Tuning a nanobody against a cyanobacterial DUF1902 protein

The surface this nanobody covers, on a DUF1902 domain-containing protein from Cyanophyceae, is made of strands, nearby loops and a stretch of helix. It mixes hydrophobic side chains with several acidic ones. All structures and binding effects here are computed from models, not measured.

The target sequence: MERVVKNVSMVNPHRYKVEAFWDQDAEVWIAQSEDVAGLVTESPTLEELTLKLKQMIPELLVANHLITPNTRQSITFELTTRREEYISVA

The starting nanobody: QVQLQESGGGLVQPGGSLRLSCAASGFTSSKYILSWVRQAPGEGREWVSYISGSGRFTYYADSVKGRFTIARDNVKNTLYLLMDSLKSDDTAVYYCARRSPGGYLYLDLSDYDVWGQGTQVTVSS

Co-folded model of the target and the binder:
């Protein structure tokens, strides 16, 4: 009989981390995730990317057997973005 | 005359290494996301790895993660795949492919509009 399981991380809502990077040569935001296997996609804007991620994350989690369809549990994701720009000062 | 041409395939023993090259011509490759895709005998095509236009961002299929390295040289317009710790399951024709902008998922091979002819990699004792 299990008596002790006091792990705060076990009771927190599952949060999936997604990183997006601006690729200046291809002119798109590229998203990938170590938390969601197979998640690699792109969009020209963060708004479009966010809409894609809302669709893709549940699809990939079901395909990877990490959730079942019709789960009543909420899923959250955190999108972290990074964009590097070069500025020439003459 | 948009072309991709692979080279560097061959016969190698398990645990060996190979470096594949893909020469791009007829377009500026740094404007595009490029992938390696492989096809084992009698199987469908399996996405292996992608690299961003700048070369700064990469992603790998779980089956090759930690063993394969994708890289590109945008001055030479060339894509590379360094394969280490090769296994018999890596035996396949390896293709480089150019992704059309605006696709849904990098694993969706229908979003790739230019394909090379492939180079054979055979891993056997």
């Amino acid at each position: 009989m299990e008596r002790v399981v006091k792990n705060v991380s076990m009771v927190n809502p599952h949060r999936y981390k997604v990183e997006a990077f601006w690729d200046q040569d291809a002119e798109v935001w590229i998203a990938q995730s170590e938390d969601v296997a197979g998640l690699v996609t792109e969009s020209p804007t963060l708004e479009e990317l966010t809409l894609k991620l809302k669709q893709m994350i549940p699809e990939l989690l079901v395909a990877n057997h990490l959730i079942t369809p019709n789960t009543r549990q909420s899923i959250t994701f955190e999108l972290t973005t990074r964009r590097e720009e070069y500025i020439s000062v003459a | 005359q948009v072309q991709l041409q692979e080279s560097g395939g061959g016969l190698v023993q398990p645990g060996g290494s190979l470096r594949l090259s893909c020469a791009a011509s007829g377009f500026t490759s740094s404007k595009y996301i490029l992938s390696w895709v492989r096809q084992a005998p009698g199987e469908g095509r399996e996405w292996v790895s992608y690299i961003s236009g700048s070369g700064r961002f990469t992603y790998y299929a779980d089956s090759v993660k930690g063993r394969f390295t994708i890289a590109r040289d945008n001055v030479k317009n060339t894509l590379y795949l360094l394969m280490d710790s090769l296994k018999s399951d890596d035996t396949a024709v390896y293709y480089c492919a150019r992704r059309s902008p605006g696709g849904y998922l990098y694993l969706d091979l229908s979003d790739y509009d230019v394909w090379g002819q492939g180079t054979q990699v055979t891993v056997s004792s």

Residues are numbered sequentially along each chain, not by an antibody scheme. Each round mutates the baseline, the best design so far.

What does L109V do at a CDR3 position that has no steady contact with the target? Predicted binding is essentially unchanged, and the baseline stays. Valine makes no lasting contact either, which probably explains the result, although CDR2 picks up contacts elsewhere.

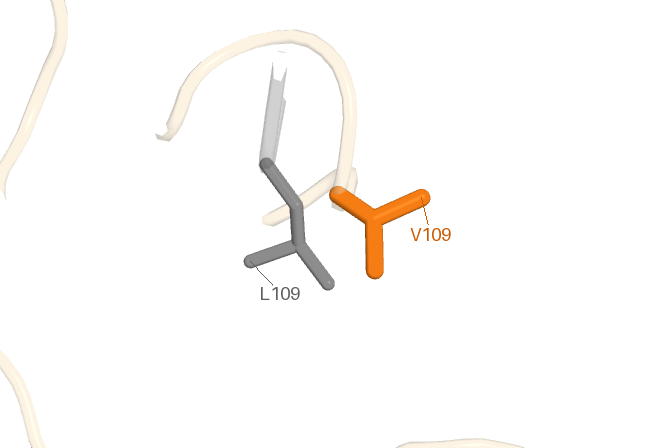
L109V, with the old side chain in gray and the new one in orange; target residues, blue in close-ups, are too distant to appear here. Each close-up shows one of several predicted models, with close polar atoms joined by dashes; only those that persist from model to model count as bonds in the text.

How does S52K fare, replacing a CDR2 serine that hydrogen-bonds to target D23? Predicted binding is far weaker, and the mutation is dropped. The nanobody can no longer be placed reliably on the target. Lysine could in principle pair with aspartate, but it is probably too long for this space.

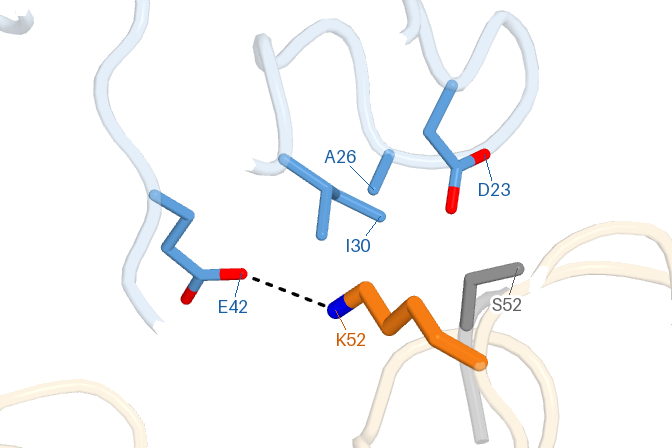
S52K, with target D23, A26, I30 and E42.

What happens with Y50W and T58Q together in CDR2, where the tyrosine rests against target I30 and V40 and the threonine grazes target Q32? The modelled interface deteriorates, so neither is kept. No dependable binding arrangement emerges. The larger tryptophan may crowd the strands, but the effects of the two mutations cannot be separated.

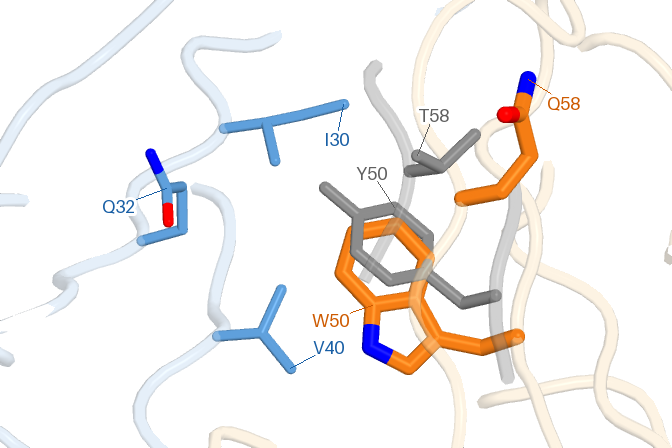
Y50W and T58Q, with target I30, Q32 and V40.

What about P101R with L109V in CDR3, where the proline only brushes target E42 and the leucine has no regular partner? Predicted binding is improved, and both mutations enter the baseline. R101 hydrogen-bonds to the backbone of target A26, while V109 stays out of contact and binder Y50, Y59 and Y104 lose some interactions. Since L109V alone makes no difference, arginine is the likely cause, reaching an acidic loop that should suit its positive charge.

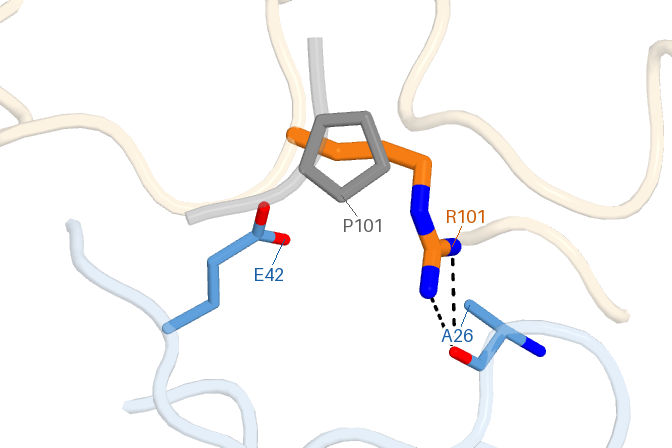
P101R, with target A26 and E42.

What follows from Y106V, given that this CDR3 tyrosine now lies against target M56 and L60 and hydrogen-bonds to target E59? The mutation is predicted to stabilize the complex and is carried forward. V106 forms a backbone-to-backbone hydrogen bond with target V40 and packs against V40 and T41, much as the tyrosine does in the starting design. The contacts that binder Y50, Y59 and Y104 lose in the previous round return. Valine favors an extended backbone, so it may hold this segment along the target strand.

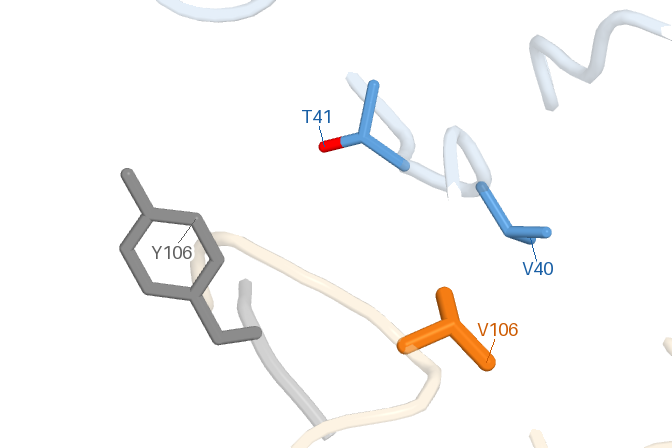
Y106V, with the old binder laid onto the new pose beside target V40 and T41.

How does the complex respond to F57I, at a CDR2 ring that contacts target F21 and D23? Predicted binding is reduced, and phenylalanine stays. Isoleucine still meets target F21 but trades D23 for I30. A flat aromatic ring probably covers this patch better than a branched aliphatic chain.

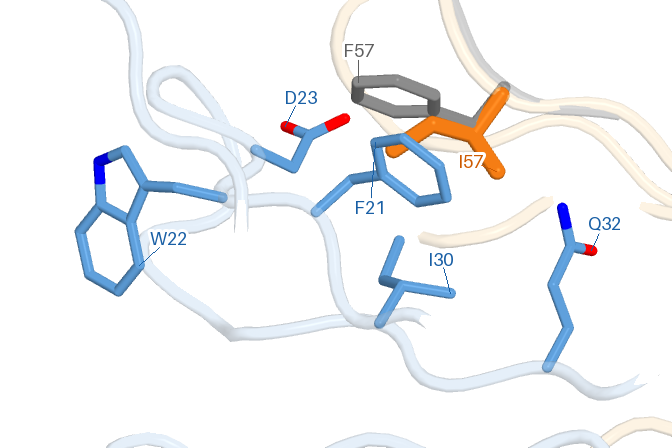
F57I, with target F21, W22, D23, I30 and Q32.

What is the effect of G53S, where the CDR2 glycine hydrogen-bonds through its backbone to target D23? The modelled interface deteriorates sharply, and glycine is retained. The model gives no trustworthy placement from which to read new contacts. This turn may need a backbone shape that glycine adopts easily, or may lack room for a side chain.

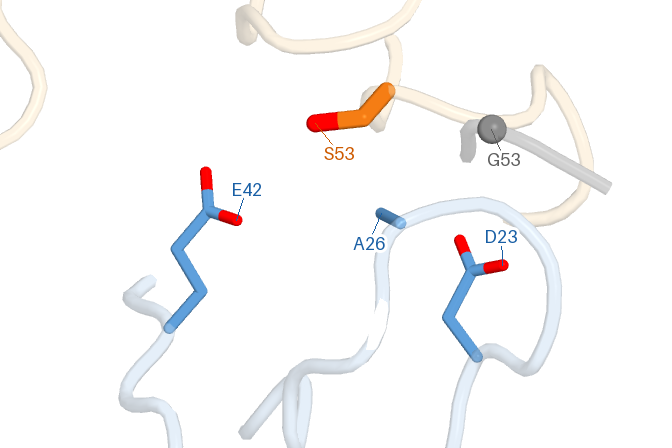
G53S, with target D23, A26 and E42.

What does S52K do on the current baseline, where the serine still hydrogen-bonds to target D23? It is again predicted to weaken binding greatly and is discarded. Once more the nanobody finds no convincing position, suggesting a local problem of fit that the CDR3 mutations do not relieve.

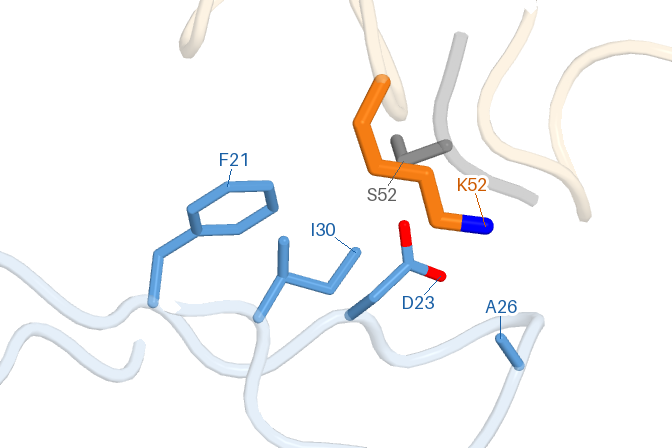
S52K, with target F21, D23, A26 and I30.

What comes of combining K31A and S54I? In CDR1, K31 forms a salt bridge with target E27, while in CDR2, S54 bonds to target D23 through both backbone and side chain and leans on D25. The pair is predicted to destabilize the complex and is not kept. A31 only skims target D25 and A26. I54 keeps the backbone bond and contacts target D23 and Q24, but has no hydroxyl to offer. Hydrogen bonds from binder S52 to target D23 and from binder G102 to target E42 also disappear. Lost polar contacts are a plausible cause, though neither mutation can be singled out.

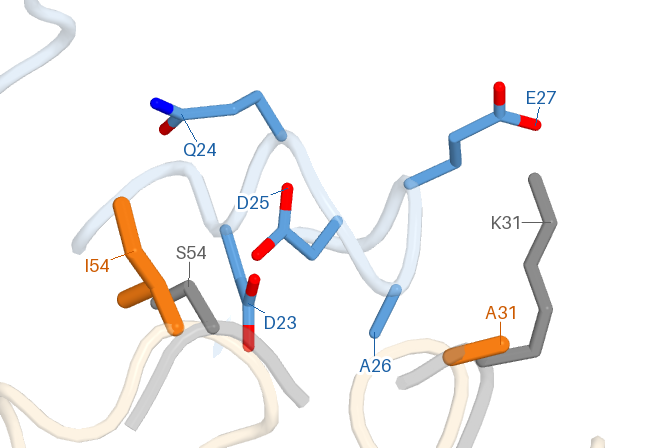
S54I and K31A, with target D23, Q24, D25, A26 and E27.

How does Y104Q play out, at a CDR3 tyrosine that lies along target K52, Q55 and M56, hydrogen-bonds to E59 and uses its backbone to bond to T41? Predicted binding is about the same, so the baseline keeps tyrosine. Glutamine preserves the backbone bond and the contact with target M56, which suggests that these matter more than the ring's other contacts.

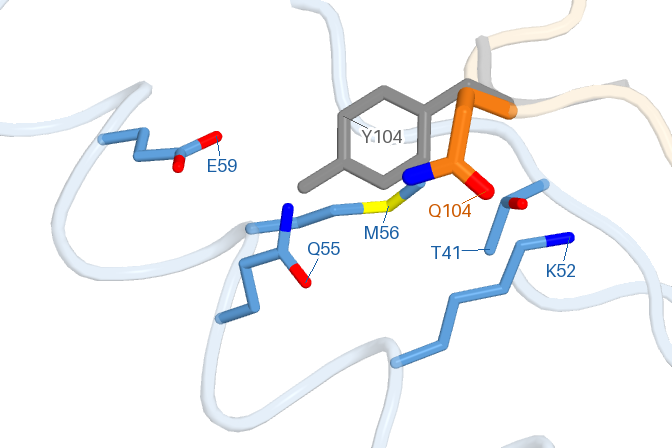
Y104Q, with target T41, K52, Q55, M56 and E59.

What does I33S change, where the CDR1 isoleucine makes only glancing contact with target E42? The modelled interface improves, and serine joins the baseline. It hydrogen-bonds to target E42, and binder Y50 switches from target Q32 and V40 to bond with that same glutamate. Binder F57 gains contact with target I30, while binder G53 loses its bond to D23. A small hydroxyl-bearing residue probably suits the carboxylate better than a hydrophobic neighbor does.

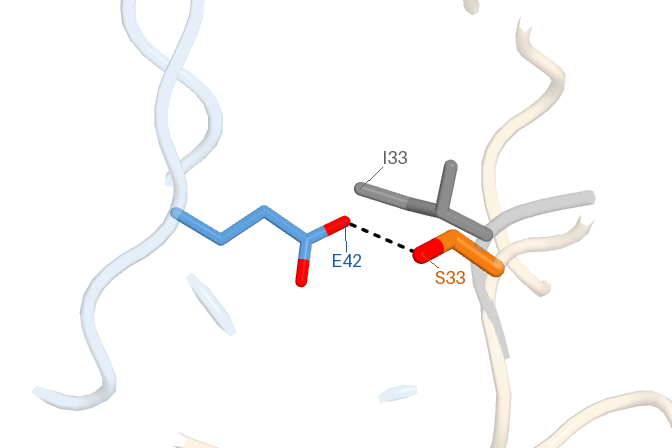
I33S, with target E42.

What about S29F, at a CDR1 serine with no consistent target contact? Predicted binding holds roughly level, and the mutation is left out. Phenylalanine finds no partner either, so its bulk seems to lie outside the interface, although a salt bridge appears between binder K31 and target E27.

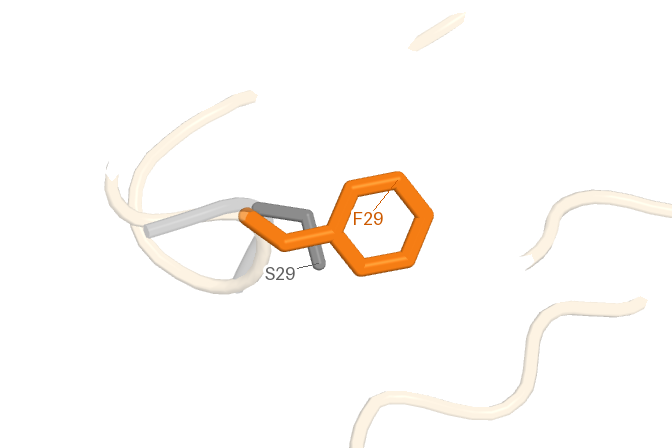
S29F, with no target residue near enough to be drawn.

How does S33M fare, replacing the binder serine that now hydrogen-bonds to target E42? Predicted binding is weaker, and serine remains. Methionine reaches target I30, but the bond to E42 is gone, and binder Y50 returns to target Q32 and V40. Like isoleucine, methionine offers the glutamate no side-chain hydrogen bond, and the added packing apparently does not compensate.

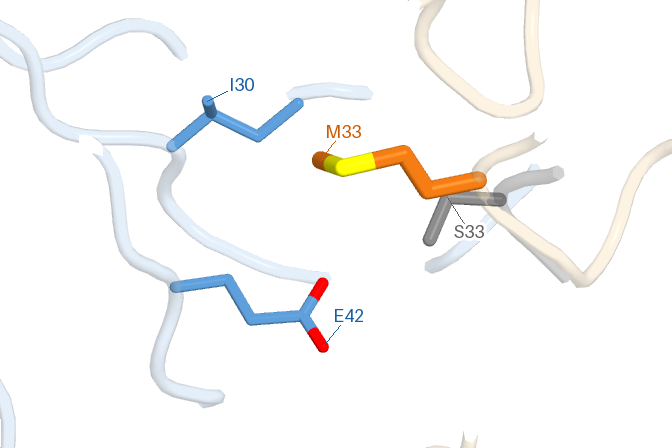
S33M, with target I30 and E42.

What happens next door with L34M, at a CDR1 leucine that does not steadily touch the target? There is no appreciable change in predicted binding, and the baseline stands. Binder Y104 gains contact with target Q55, but methionine itself stays off the target, probably facing the nanobody's core.

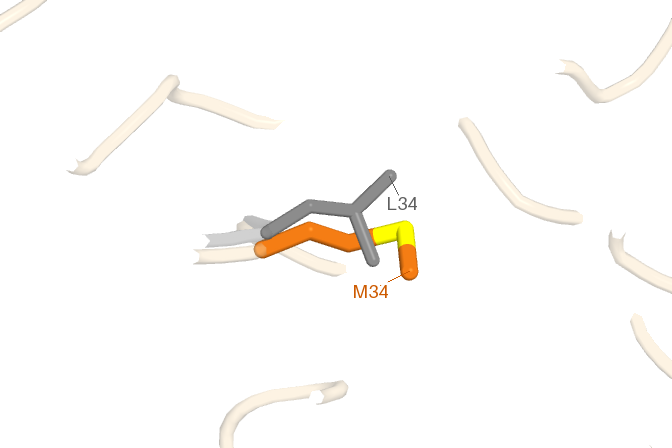
L34M, with no target residue within drawing range.

What results from G103E, where the CDR3 glycine's backbone hydrogen-bonds to target K52? The mutation is predicted to weaken binding and is set aside. Glutamate forms no salt bridge with the lysine and merely grazes target K52 and M56. The backbone bond is lost, as is the bond from binder R101 to target A26, although binder L105 gains contact with target L39. A side chain here may distort the loop, and negative charge may be unwelcome on so acidic a surface.

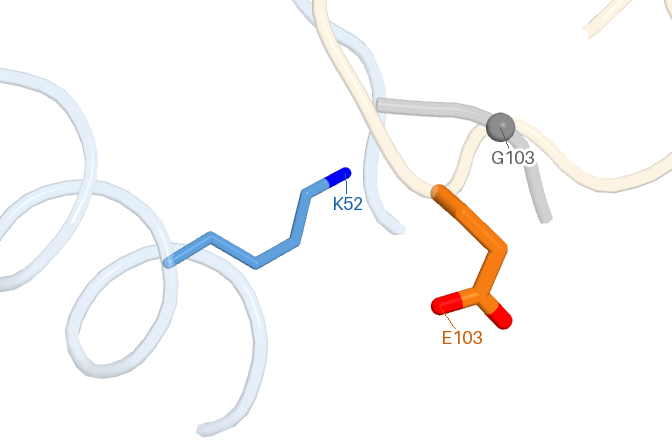
G103E, with target K52.

What does Y50M do, now that this CDR2 tyrosine both hydrogen-bonds to target E42 and packs against it? Predicted binding is reduced, so tyrosine is kept. Methionine makes only faint contact with target I30, V40 and E42. Binder F57 loses its contact with I30, though binder G53 regains its bond to target D23. The likely cost is the loss of a ring that holds a hydroxyl beside the glutamate.

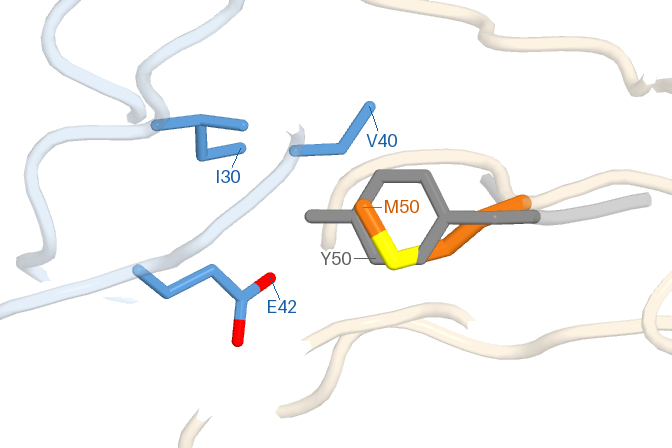
Y50M, with target I30, V40 and E42.

How does the complex respond to L107T, at a CDR3 leucine that sits against target G38? Predicted binding is stronger, and the mutation is adopted. Threonine has no steady target contact, so its own interactions do not explain the gain. Elsewhere, binder F57 leaves target D23 and meets Q32 and V40, binder Y104 gains target Q55, and binder Y59 loses target Q32. The benefit may come indirectly from this resettling.

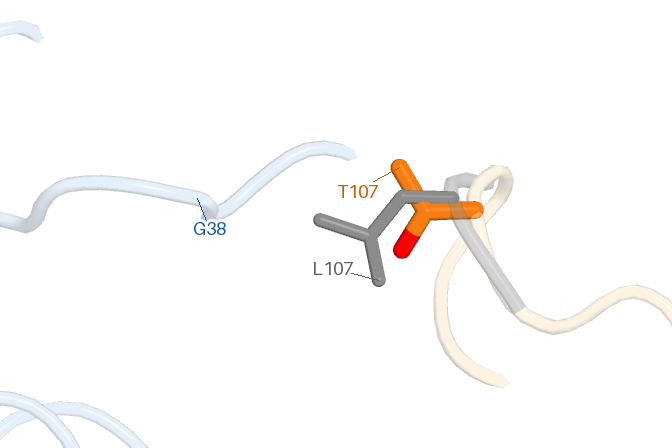
L107T, with target G38.

The best design overall carries I33S, P101R, Y106V, L107T and L109V. Its predicted binding is far stronger than that of the starting nanobody, and its interface is modelled with confidence.

Its sequence: QVQLQESGGGLVQPGGSLRLSCAASGFTSSKYSLSWVRQAPGEGREWVSYISGSGRFTYYADSVKGRFTIARDNVKNTLYLLMDSLKSDDTAVYYCARRSRGGYLVTDVSDYDVWGQGTQVTVSS

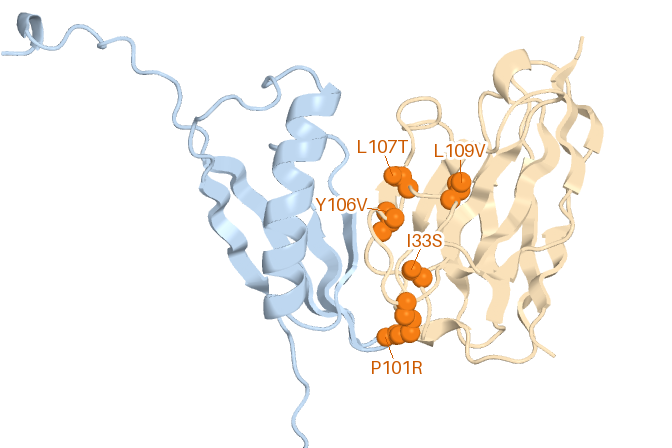
The whole final complex, with the target in pale blue, the binder in pale orange and the side chains that differ from the start as orange spheres.

So what does this target want from a binder? The predictions favor well-placed hydrogen-bond donors around its acidic residues. Target D23 is met by the small serines at binder positions 52 and 54, with glycine between them. Target E42 is met by the hydroxyls of binder S33 and Y50 and a salt bridge from R99, while binder R101 reaches the backbone of target A26.

On the more hydrophobic surface, the predictions favor an aromatic ring at binder position 57, over target F21, I30 and V40, and valine at 106, pairing its backbone with target V40. Beside the helix, they favor glycine at binder position 103. Binder Y104 and L105 cover target M56, and glutamine serves about as well at 104.

The predictions argue against lysine at binder position 52, side chains in place of G53 or G103, larger hydrophobic residues at 33, and aliphatic replacements for Y50 or F57. A nearby opposite charge is not enough to justify a mutation, as S52K and G103E show. The substitutions tried at binder positions 29, 34 and 109, which lack steady target contacts, leave predicted binding about where it is.